# Mutating a minibinder against the ribonuclease E inhibitor RraB

The target is the ribonuclease E inhibitor RraB from *Nocardioides*, or possibly one domain of it. The binder is a 70-residue miniprotein.

Target sequence: MKLLRRRRHVRTGNPVDDDLLARIQAKADLHQPRHWTHYLYVADESTARAAADEVLSDGWDLDRVEPVQGSRGWVVVAEQHDAVLSPDRVAAARRFFESLADRCRGGDYGGWQTEV

Starting binder sequence: QEEEVSFEVANGNRPFVFSLSEEELRELLKELEEYARSSSSSSSPSSSEREFEFLRDVFKKILERLERRQ

Predicted structure:
């Protein structure tokens, strides 16, 4: 039995992202621009502000940089208002945010969200 | 006529798809915020704690966007 029986798969190389993109594609046209948000968690304020500078440099807008309620960590929320969520862009974004998280004290890429 | 909001979420465990009214979003956000207040961490949170923090932050963002549209 073939592991990949579908002819038209959305492929990023990440199974969570692939599954989410497939669910979105079942309901919407992935070629349409949409709002796209990413969540990066880090240990403290100075780390968050440095990470935010890198986020801006990579071409994201910053929604917020703020403390996480109920913990001592911080969240950096990055967004694009009219993004086309192609597999290449989703993979590139994940690589960027995971790499940034790995370089940040307490860094953890929480994930992404879009609206359908 | 109230419109439901559909949004898609990715994290390290599984995708989430939600179709919720603004009122339902507010109610769920309150529950997530109460959970966060009863929890604290002096270091890295567990993976399930991070998941709740992420969902809370997602719901906050979406509710903010819905409120701006009104």
């Amino acid at each position: 039995m073939k592991l990949l029986r579908r002819r038209r798969h959305v492929r990023t190389g990440n199974p969570v992202d692939d599954d989410l993109l497939a669910r979105i594609q079942a309901k919407a046209d992935l070629h349409q621009p949409r709002h796209w948000t990413h969540y990066l968690y880090v240990a403290d304020e100075s780390t968050a502000r440095a990470a935010a500078d890198e986020v801006l440099s990579d071409g994201w807008d910053l929604d917020r940089v703020e403390p996480v309620q109920g913990s001592r960590g911080w969240v950096v929320v990055a967004e694009q208002h009219d993004a086309v969520l192609s597999p290449d862009r989703v993979a590139a974004a994940r690589r960027f945010f995971e790499s940034l998280a790995d370089r940040c004290r307490g860094g953890d890429y929480g994930g992404w969200q879009t609206e359908v | 006529q109230e419109e439901e909001v559909s949004f898609e979420v990715a994290n390290g465990n599984r995708p989430f798809v939600f179709s919720l009214s603004e009122e339902e979003l507010r109610e769920l956000l309150k529950e997530l915020e109460e959970y966060a207040r009863s929890s604290s961490s002096s270091s890295s949170p567990s993976s399930s704690e991070r998941e709740f923090e992420f969902l809370r932050d997602v719901f906050k963002k979406i509710l903010e966007r819905l409120e701006r549209r009104q």

The site spans a helix and a β-sheet of the target. The binder's first strand pairs with the target's edge strand at Trp112, Thr114 and Val116, beside the helix bearing Leu20, Arg23 and Ile24. The binder's second helix crosses the sheet over the target's Tyr39, Tyr41, Gly110 and Gly111, a patch bordered by charged residues.

All structures and changes in binding described here are computed, and none has been confirmed by measurement. Each round mutates the best binder so far, called the working design, and is compared with it.

## Round 1: P15A

P15A comes out ahead in the prediction and enters the working design. On the binder's second strand, Pro15 rests against the target's Asp19, Leu20 and Arg23, whereas alanine meets only Leu20. Binder Asn11 also gains a backbone hydrogen bond to target Arg94. Since side-chain contact shrinks, the benefit may come from relieving proline's constraint on the backbone.

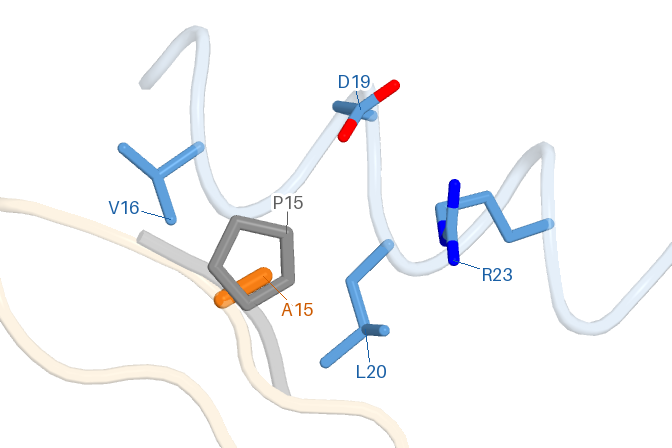
P15A beside target Val16, Asp19, Leu20 and Arg23, with the old side chain gray, the new one orange and target residues blue. The close-ups each come from a single predicted structure, whose polar contacts are dashed; the text counts only contacts that most of the models share.

## Round 2: E64D

E64D is predicted to be neutral and is not kept. The shorter acid, on the binder's second helix, loses the salt bridge to target Arg64 and remains near the like-charged target Asp63. That bridge appears to contribute little, although a new backbone hydrogen bond between binder Asp57 and target Arg64 could compensate.

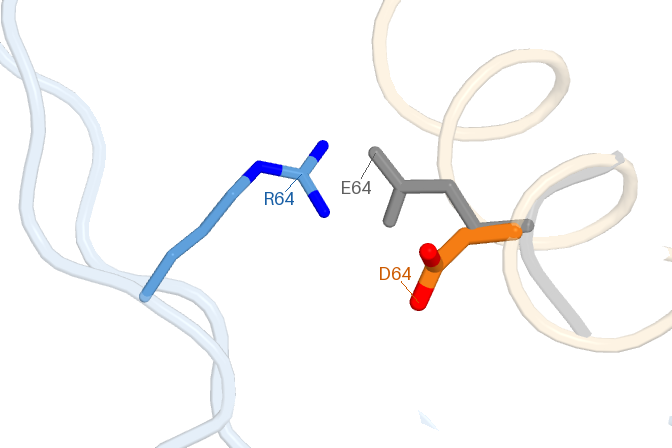
E64D with target Arg64.

## Round 3: E8K, V9L and R37S

With E8K, V9L and R37S, the binder is less likely to bind, by the model, and the working design stands. Binder Lys8 preserves the strand pairing but loses the salt bridge to target Lys27 and lies against target Arg23, an unpromising neighbour for a positive charge. Binder Leu9 still meets target Gln113, while Ser37 gives up a faint contact with target Gln69. The charge reversal is a plausible cause, but it is not tested alone.

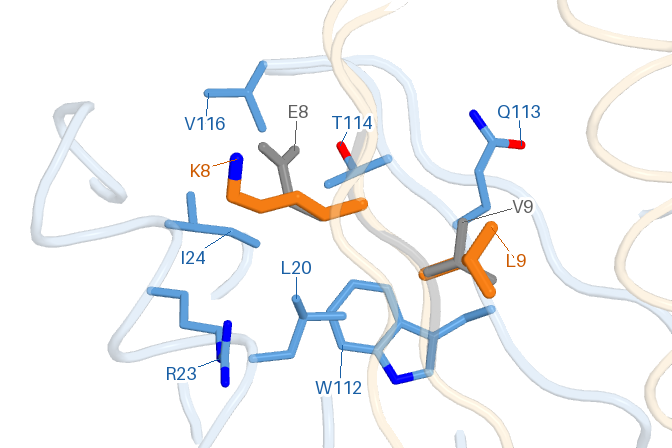
E8K and V9L among target Leu20, Arg23, Ile24, Trp112, Gln113, Thr114 and Val116.

## Round 4: A10V, S41G and D57L

A10V, S41G and D57L together leave the prediction level and are set aside. Binder Val10 stays paired with target Trp112 and reaches target Val16 and Leu20. On the second helix, Leu57 trades a hydrogen bond to target Tyr41 for nonpolar contact with that ring and target Val75. Binder position 41, in a loop, makes no lasting contact either way. The added hydrophobic contact may be offset by the polar interactions lost.

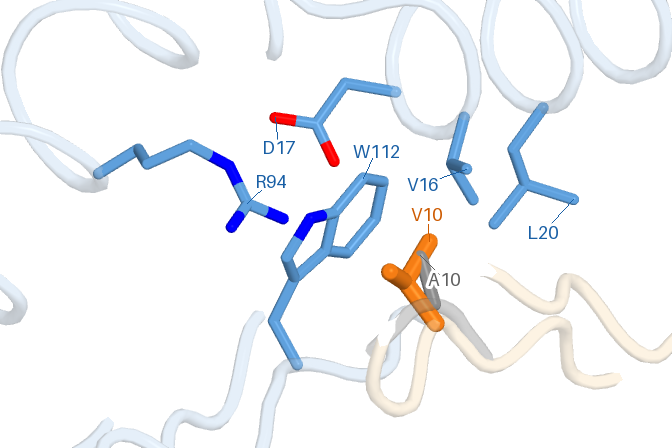
A10V with target Val16, Asp17, Leu20, Arg94 and Trp112.

## Round 5: N11W, R50Y and V58G

The combination of N11W, R50Y and V58G underperforms badly in silico and is discarded. The variant cannot be placed reliably, so only the former contacts are known. Binder Asn11 makes a backbone hydrogen bond to target Arg94, Arg50 forms a salt bridge with target Asp108, and Val58 covers target Tyr39 and Gln113. Glycine would remove that cover and could destabilize the helix, though any of the mutations may be responsible.

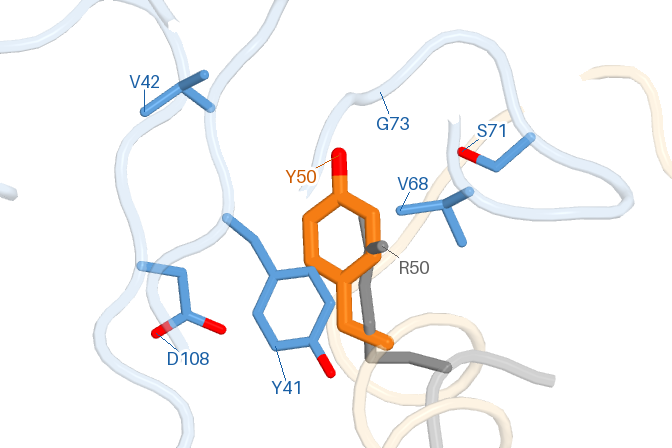
R50Y with target Tyr41, Val42, Val68, Ser71, Gly73 and Asp108.

## Round 6: R50K

R50K makes no appreciable difference to the prediction, and arginine stays. Binder Arg50 lies against target Tyr41 and pairs with target Asp108, while lysine only grazes Asp108. The salt bridge therefore seems dispensable, at least when a positive charge remains nearby.

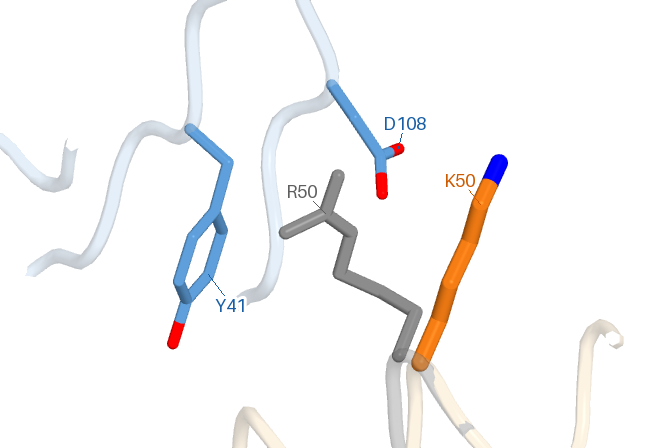
R50K with target Tyr41 and Asp108.

## Round 7: F16Y, E53K and F54E

F16Y, E53K and F54E are predicted to be strongly deleterious as a set and are dropped. No dependable binding geometry emerges. In the working design, binder Phe16 only brushes target Leu20 and Glu53 contacts target Val68, but Phe54 covers the target's Tyr39, Tyr41, Gly110 and Gly111. The glycines leave a flat surface suited to an aromatic ring. Burying a carboxylate there should be costly, which makes F54E the leading suspect.

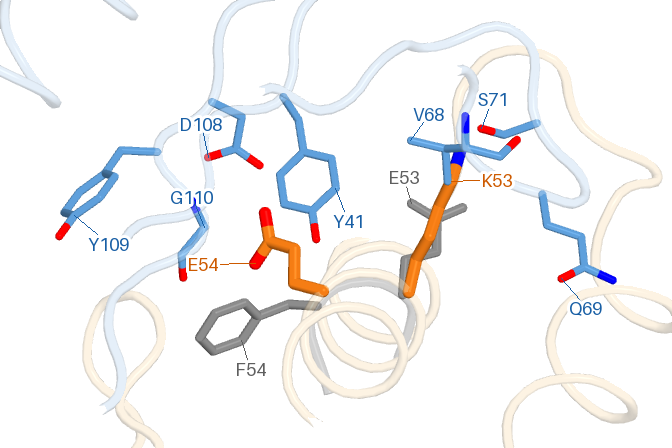
F54E and E53K, with the variant laid onto the earlier design's pose, near target Tyr41, Val68, Gln69, Ser71, Asp108, Tyr109 and Gly110.

## Round 8: E53N

By the model, E53N is neither more nor less likely to bind, and it is not adopted. Asparagine touches target Val68 just as glutamate does, suggesting that this position on the binder's second helix does not need a negative charge.

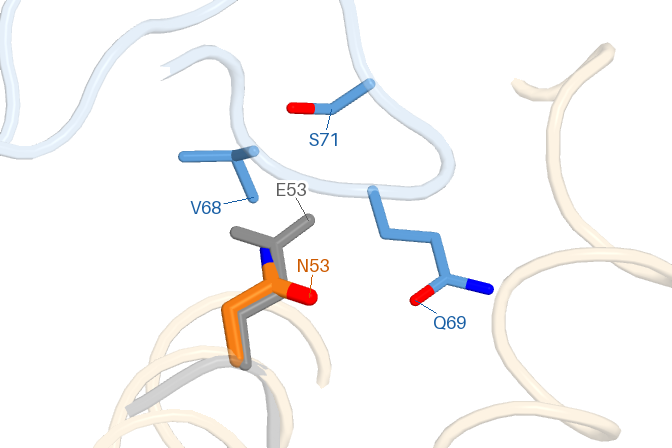
E53N with target Val68, Gln69 and Ser71.

## Round 9: A10L, R14Q and A36F

A10L, R14Q and A36F come out far behind in the prediction and are not retained. Binder Leu10 keeps the pairing with target Trp112 but extends to target Val16, Asp17 and Leu20. Binder Gln14 skims target Val16 as arginine does, and Phe36 loses alanine's marginal contact with target Gln69. The binder's Val9, Asn11 and Phe54 also each lose a contact. Leucine may crowd the target helix, or phenylalanine may disturb the binder's own fold; the contacts do not settle which.

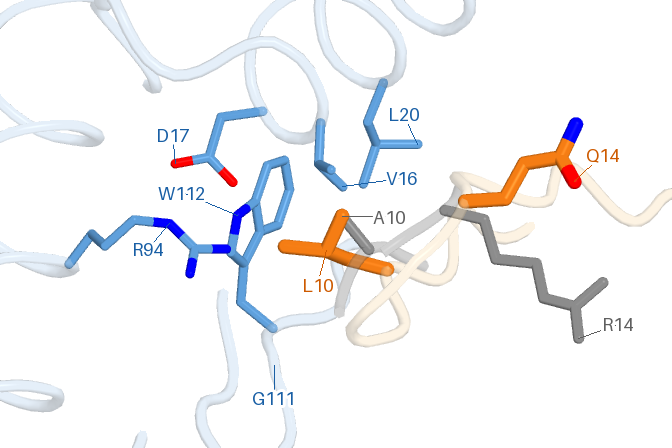
A10L and R14Q with target Val16, Asp17, Leu20, Arg94, Gly111 and Trp112.

## Round 10: E53K

On its own, E53K is predicted to be neutral, so the working design is unchanged. Lysine keeps the contact with target Val68 and reaches target Tyr41, which binder Arg50 and Phe54 cease to touch. Because the charge reversal is tolerated, the loss in round 7 more probably involves F54E or F16Y.

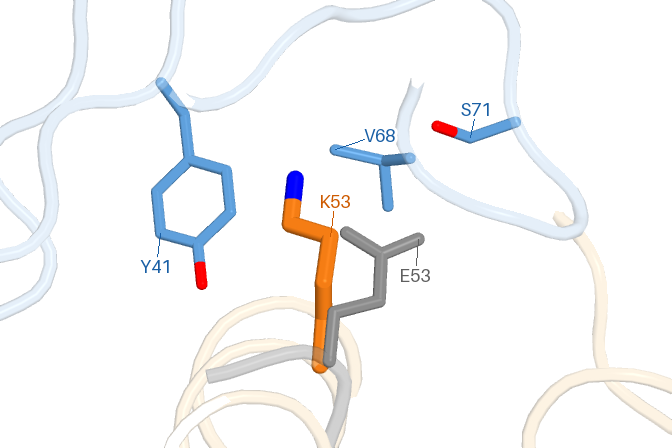
E53K with target Tyr41, Val68 and Ser71.

## Round 11: R56Y

R56Y performs on a par with the working design in silico and is left out. Binder Arg56 donates a hydrogen bond to the backbone of Gln69 in a target loop, whereas tyrosine leans against that residue. Either interaction seems to serve at this edge of the site.

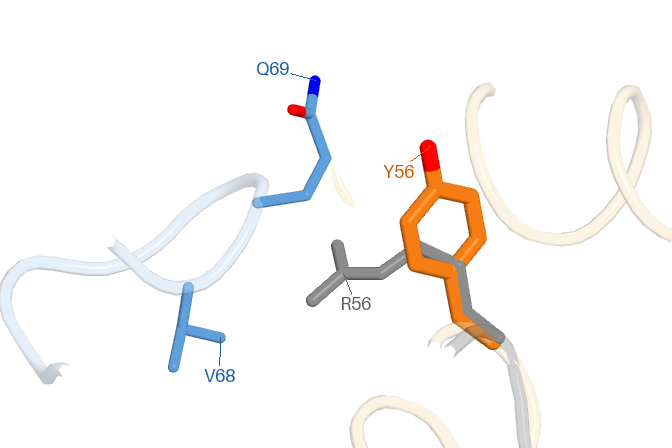
R56Y with target Val68 and Gln69.

## Round 12: R37V

The prediction is essentially unmoved by R37V, which is not carried forward. From the binder's first helix, both arginine and valine make only glancing contact with target Gln69, consistent with a peripheral position.

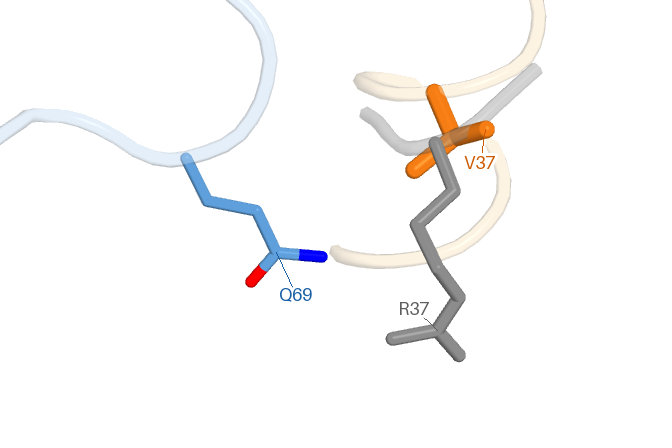
R37V with target Gln69.

## Round 13: E8L, A10S and I62V

With E8L, A10S and I62V, the binder outperforms the working design in silico, and all three are carried forward. Binder Leu8 gives up the salt bridge to target Lys27 but sets a nonpolar side chain against target Leu20, Arg23, Ile24 and Val116. Binder Ser10 remains paired with target Trp112 and adds a hydrogen bond to target Asp17. On the second helix, Val62 largely withdraws from target Gln113 and Glu115. In the loop, binder Gly12 gains a backbone hydrogen bond to target Asn14, while Asn11 loses its bond to target Arg94.

Leucine suits the hydrophobic patch, and serine supplies a donor with little bulk. Both are plausible contributors, but no variant separates the three mutations.

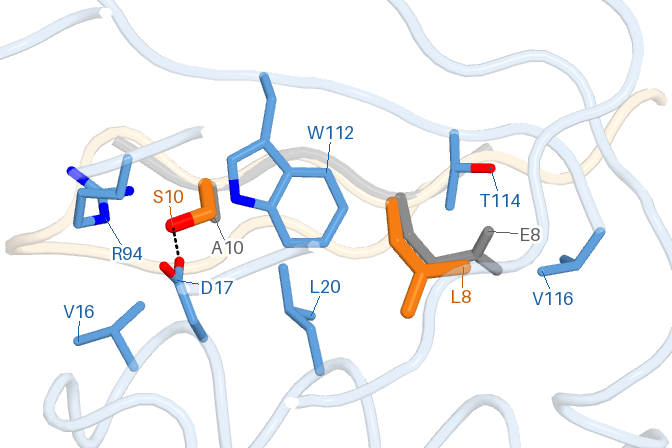
E8L and A10S with target Val16, Asp17, Leu20, Arg94, Trp112, Thr114 and Val116.

## Round 14: E53Q

E53Q ties with the new working design in the prediction and is not kept. Glutamine preserves the contact with target Val68. Acid, amide and amine thus all appear acceptable at binder position 53.

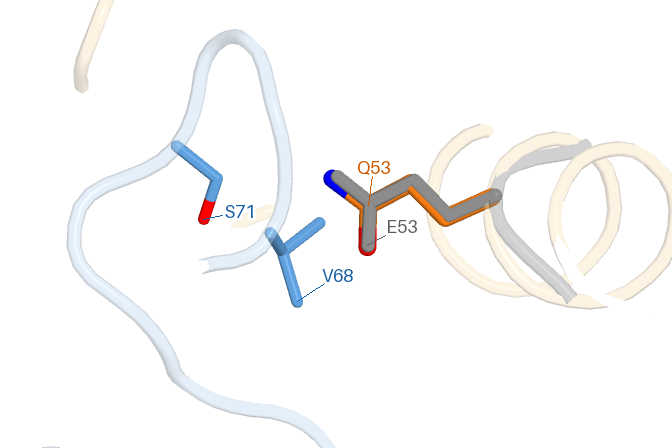
E53Q with target Val68 and Ser71.

## Round 15: L8M, A15S and E64W

L8M, A15S and E64W are jointly predicted to be neutral, and none is adopted. Binder Met8 occupies much the same hydrophobic patch as leucine, touching target Lys27 instead of Arg23. Binder Ser15 still meets target Leu20. Binder Trp64 finds no stable partner, and the salt bridge to target Arg64 again disappears without evident cost.

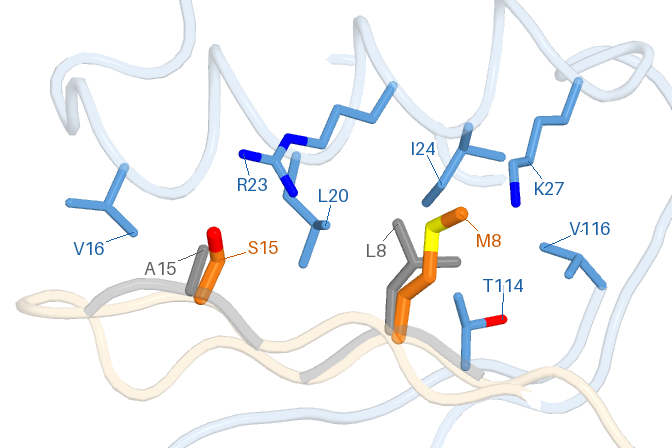
L8M and A15S with target Val16, Leu20, Arg23, Ile24, Lys27, Thr114 and Val116.

## Round 16: S6D

S6D leaves the modelled likelihood of binding about where it stands, and serine remains. Binder position 6 pairs with target Val116 through the backbone, which aspartate does equally well. This probably explains why the side chain matters little.

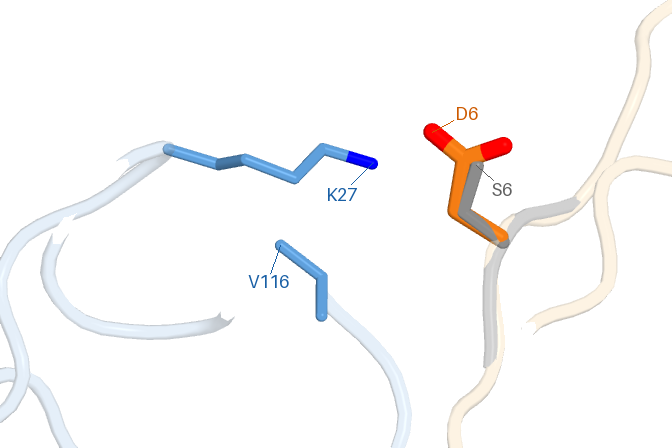
S6D with target Lys27 and Val116.

## Round 17: S10V, F54Y and R65N

S10V, F54Y and R65N make the binder much less likely to bind, by the model, and are rejected. Binder Val10 touches only target Val16, losing both the hydrogen bond to target Asp17 and the pairing with target Trp112. Binder Tyr54 stays on the aromatic patch and bonds to the backbone of Trp112. Binder Asn65 keeps a hydrogen bond to target His35 but replaces the salt bridge to target Glu115 with a hydrogen bond.

Valine preserves the strand pairing in round 4, so it is unlikely to be the whole explanation. The tyrosine hydroxyl may compete for the target's strand edge, and the lost charge may add to the cost.

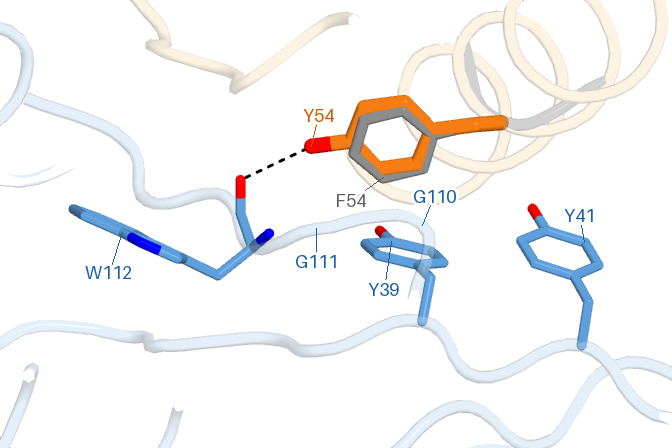
F54Y with target Tyr39, Tyr41, Gly110, Gly111 and Trp112.

## Round 18: L8Y, A15E and E64L

L8Y, A15E and E64L come out even in the prediction, leaving the working design in place. Binder Tyr8 reproduces leucine's contacts. Binder Glu15 gains a salt bridge to target Arg23 and a hydrogen bond to the backbone of target Leu20, but approaches the like-charged target Asp19. Binder Leu64 loses the bridge to target Arg64. These gains and losses may cancel.

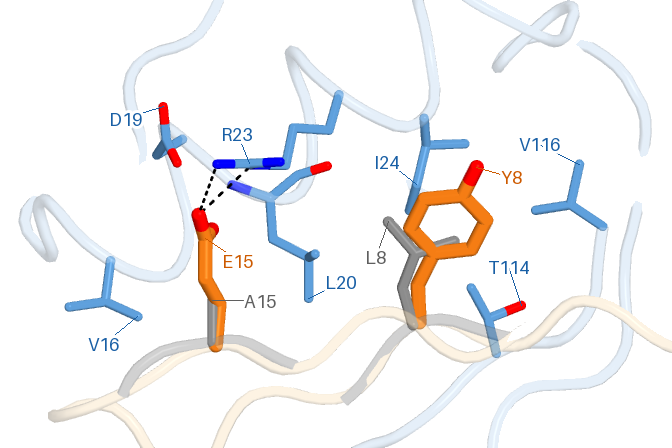
L8Y and A15E with target Val16, Asp19, Leu20, Arg23, Ile24, Thr114 and Val116.

## The final design

The best design overall is that of round 13, which carries E8L, A10S, P15A and I62V. It comes out far ahead of the starting binder in the prediction, and its interface is modelled with confidence.

Final binder sequence: QEEEVSFLVSNGNRAFVFSLSEEELRELLKELEEYARSSSSSSSPSSSEREFEFLRDVFKKVLERLERRQ

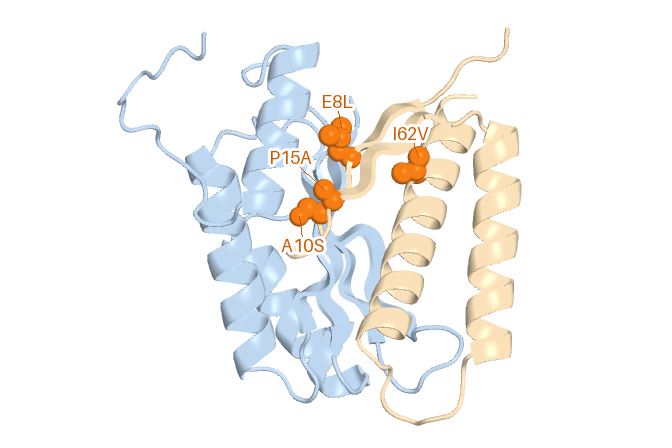
The whole final complex, with the target pale blue, the binder pale orange and side chains that differ from the start as orange spheres.

## What the target wants from a binder

The predictions favor a binder strand that pairs through positions 6, 8 and 10 with the target's Val116, Thr114 and Trp112. Position 8 appears to suit a hydrophobic side chain, such as leucine, methionine or tyrosine, against target Leu20 and Ile24. Position 10 is best served by a small residue, with serine able to bond to target Asp17. At position 15, alanine is favored over proline, the only gain traced to a single mutation.

On the binder's second helix, the predictions favor keeping Phe54 over the target's tyrosines and glycines, Val58 against target Tyr39, and Arg65 paired with target Glu115. Binder Lys61 bridges target Asp63 and Glu79, but its importance is untested. Positions 37, 53, 56 and 64 tolerate varied chemistry, and the salt bridges from positions 50 and 64 seem optional.

The substitutions to avoid are chiefly lysine at binder position 8, leucine at 10, glutamate or tyrosine at 54, glycine at 58 and asparagine at 65. Each appears only in a combination predicted to be deleterious, so its individual cost remains an inference.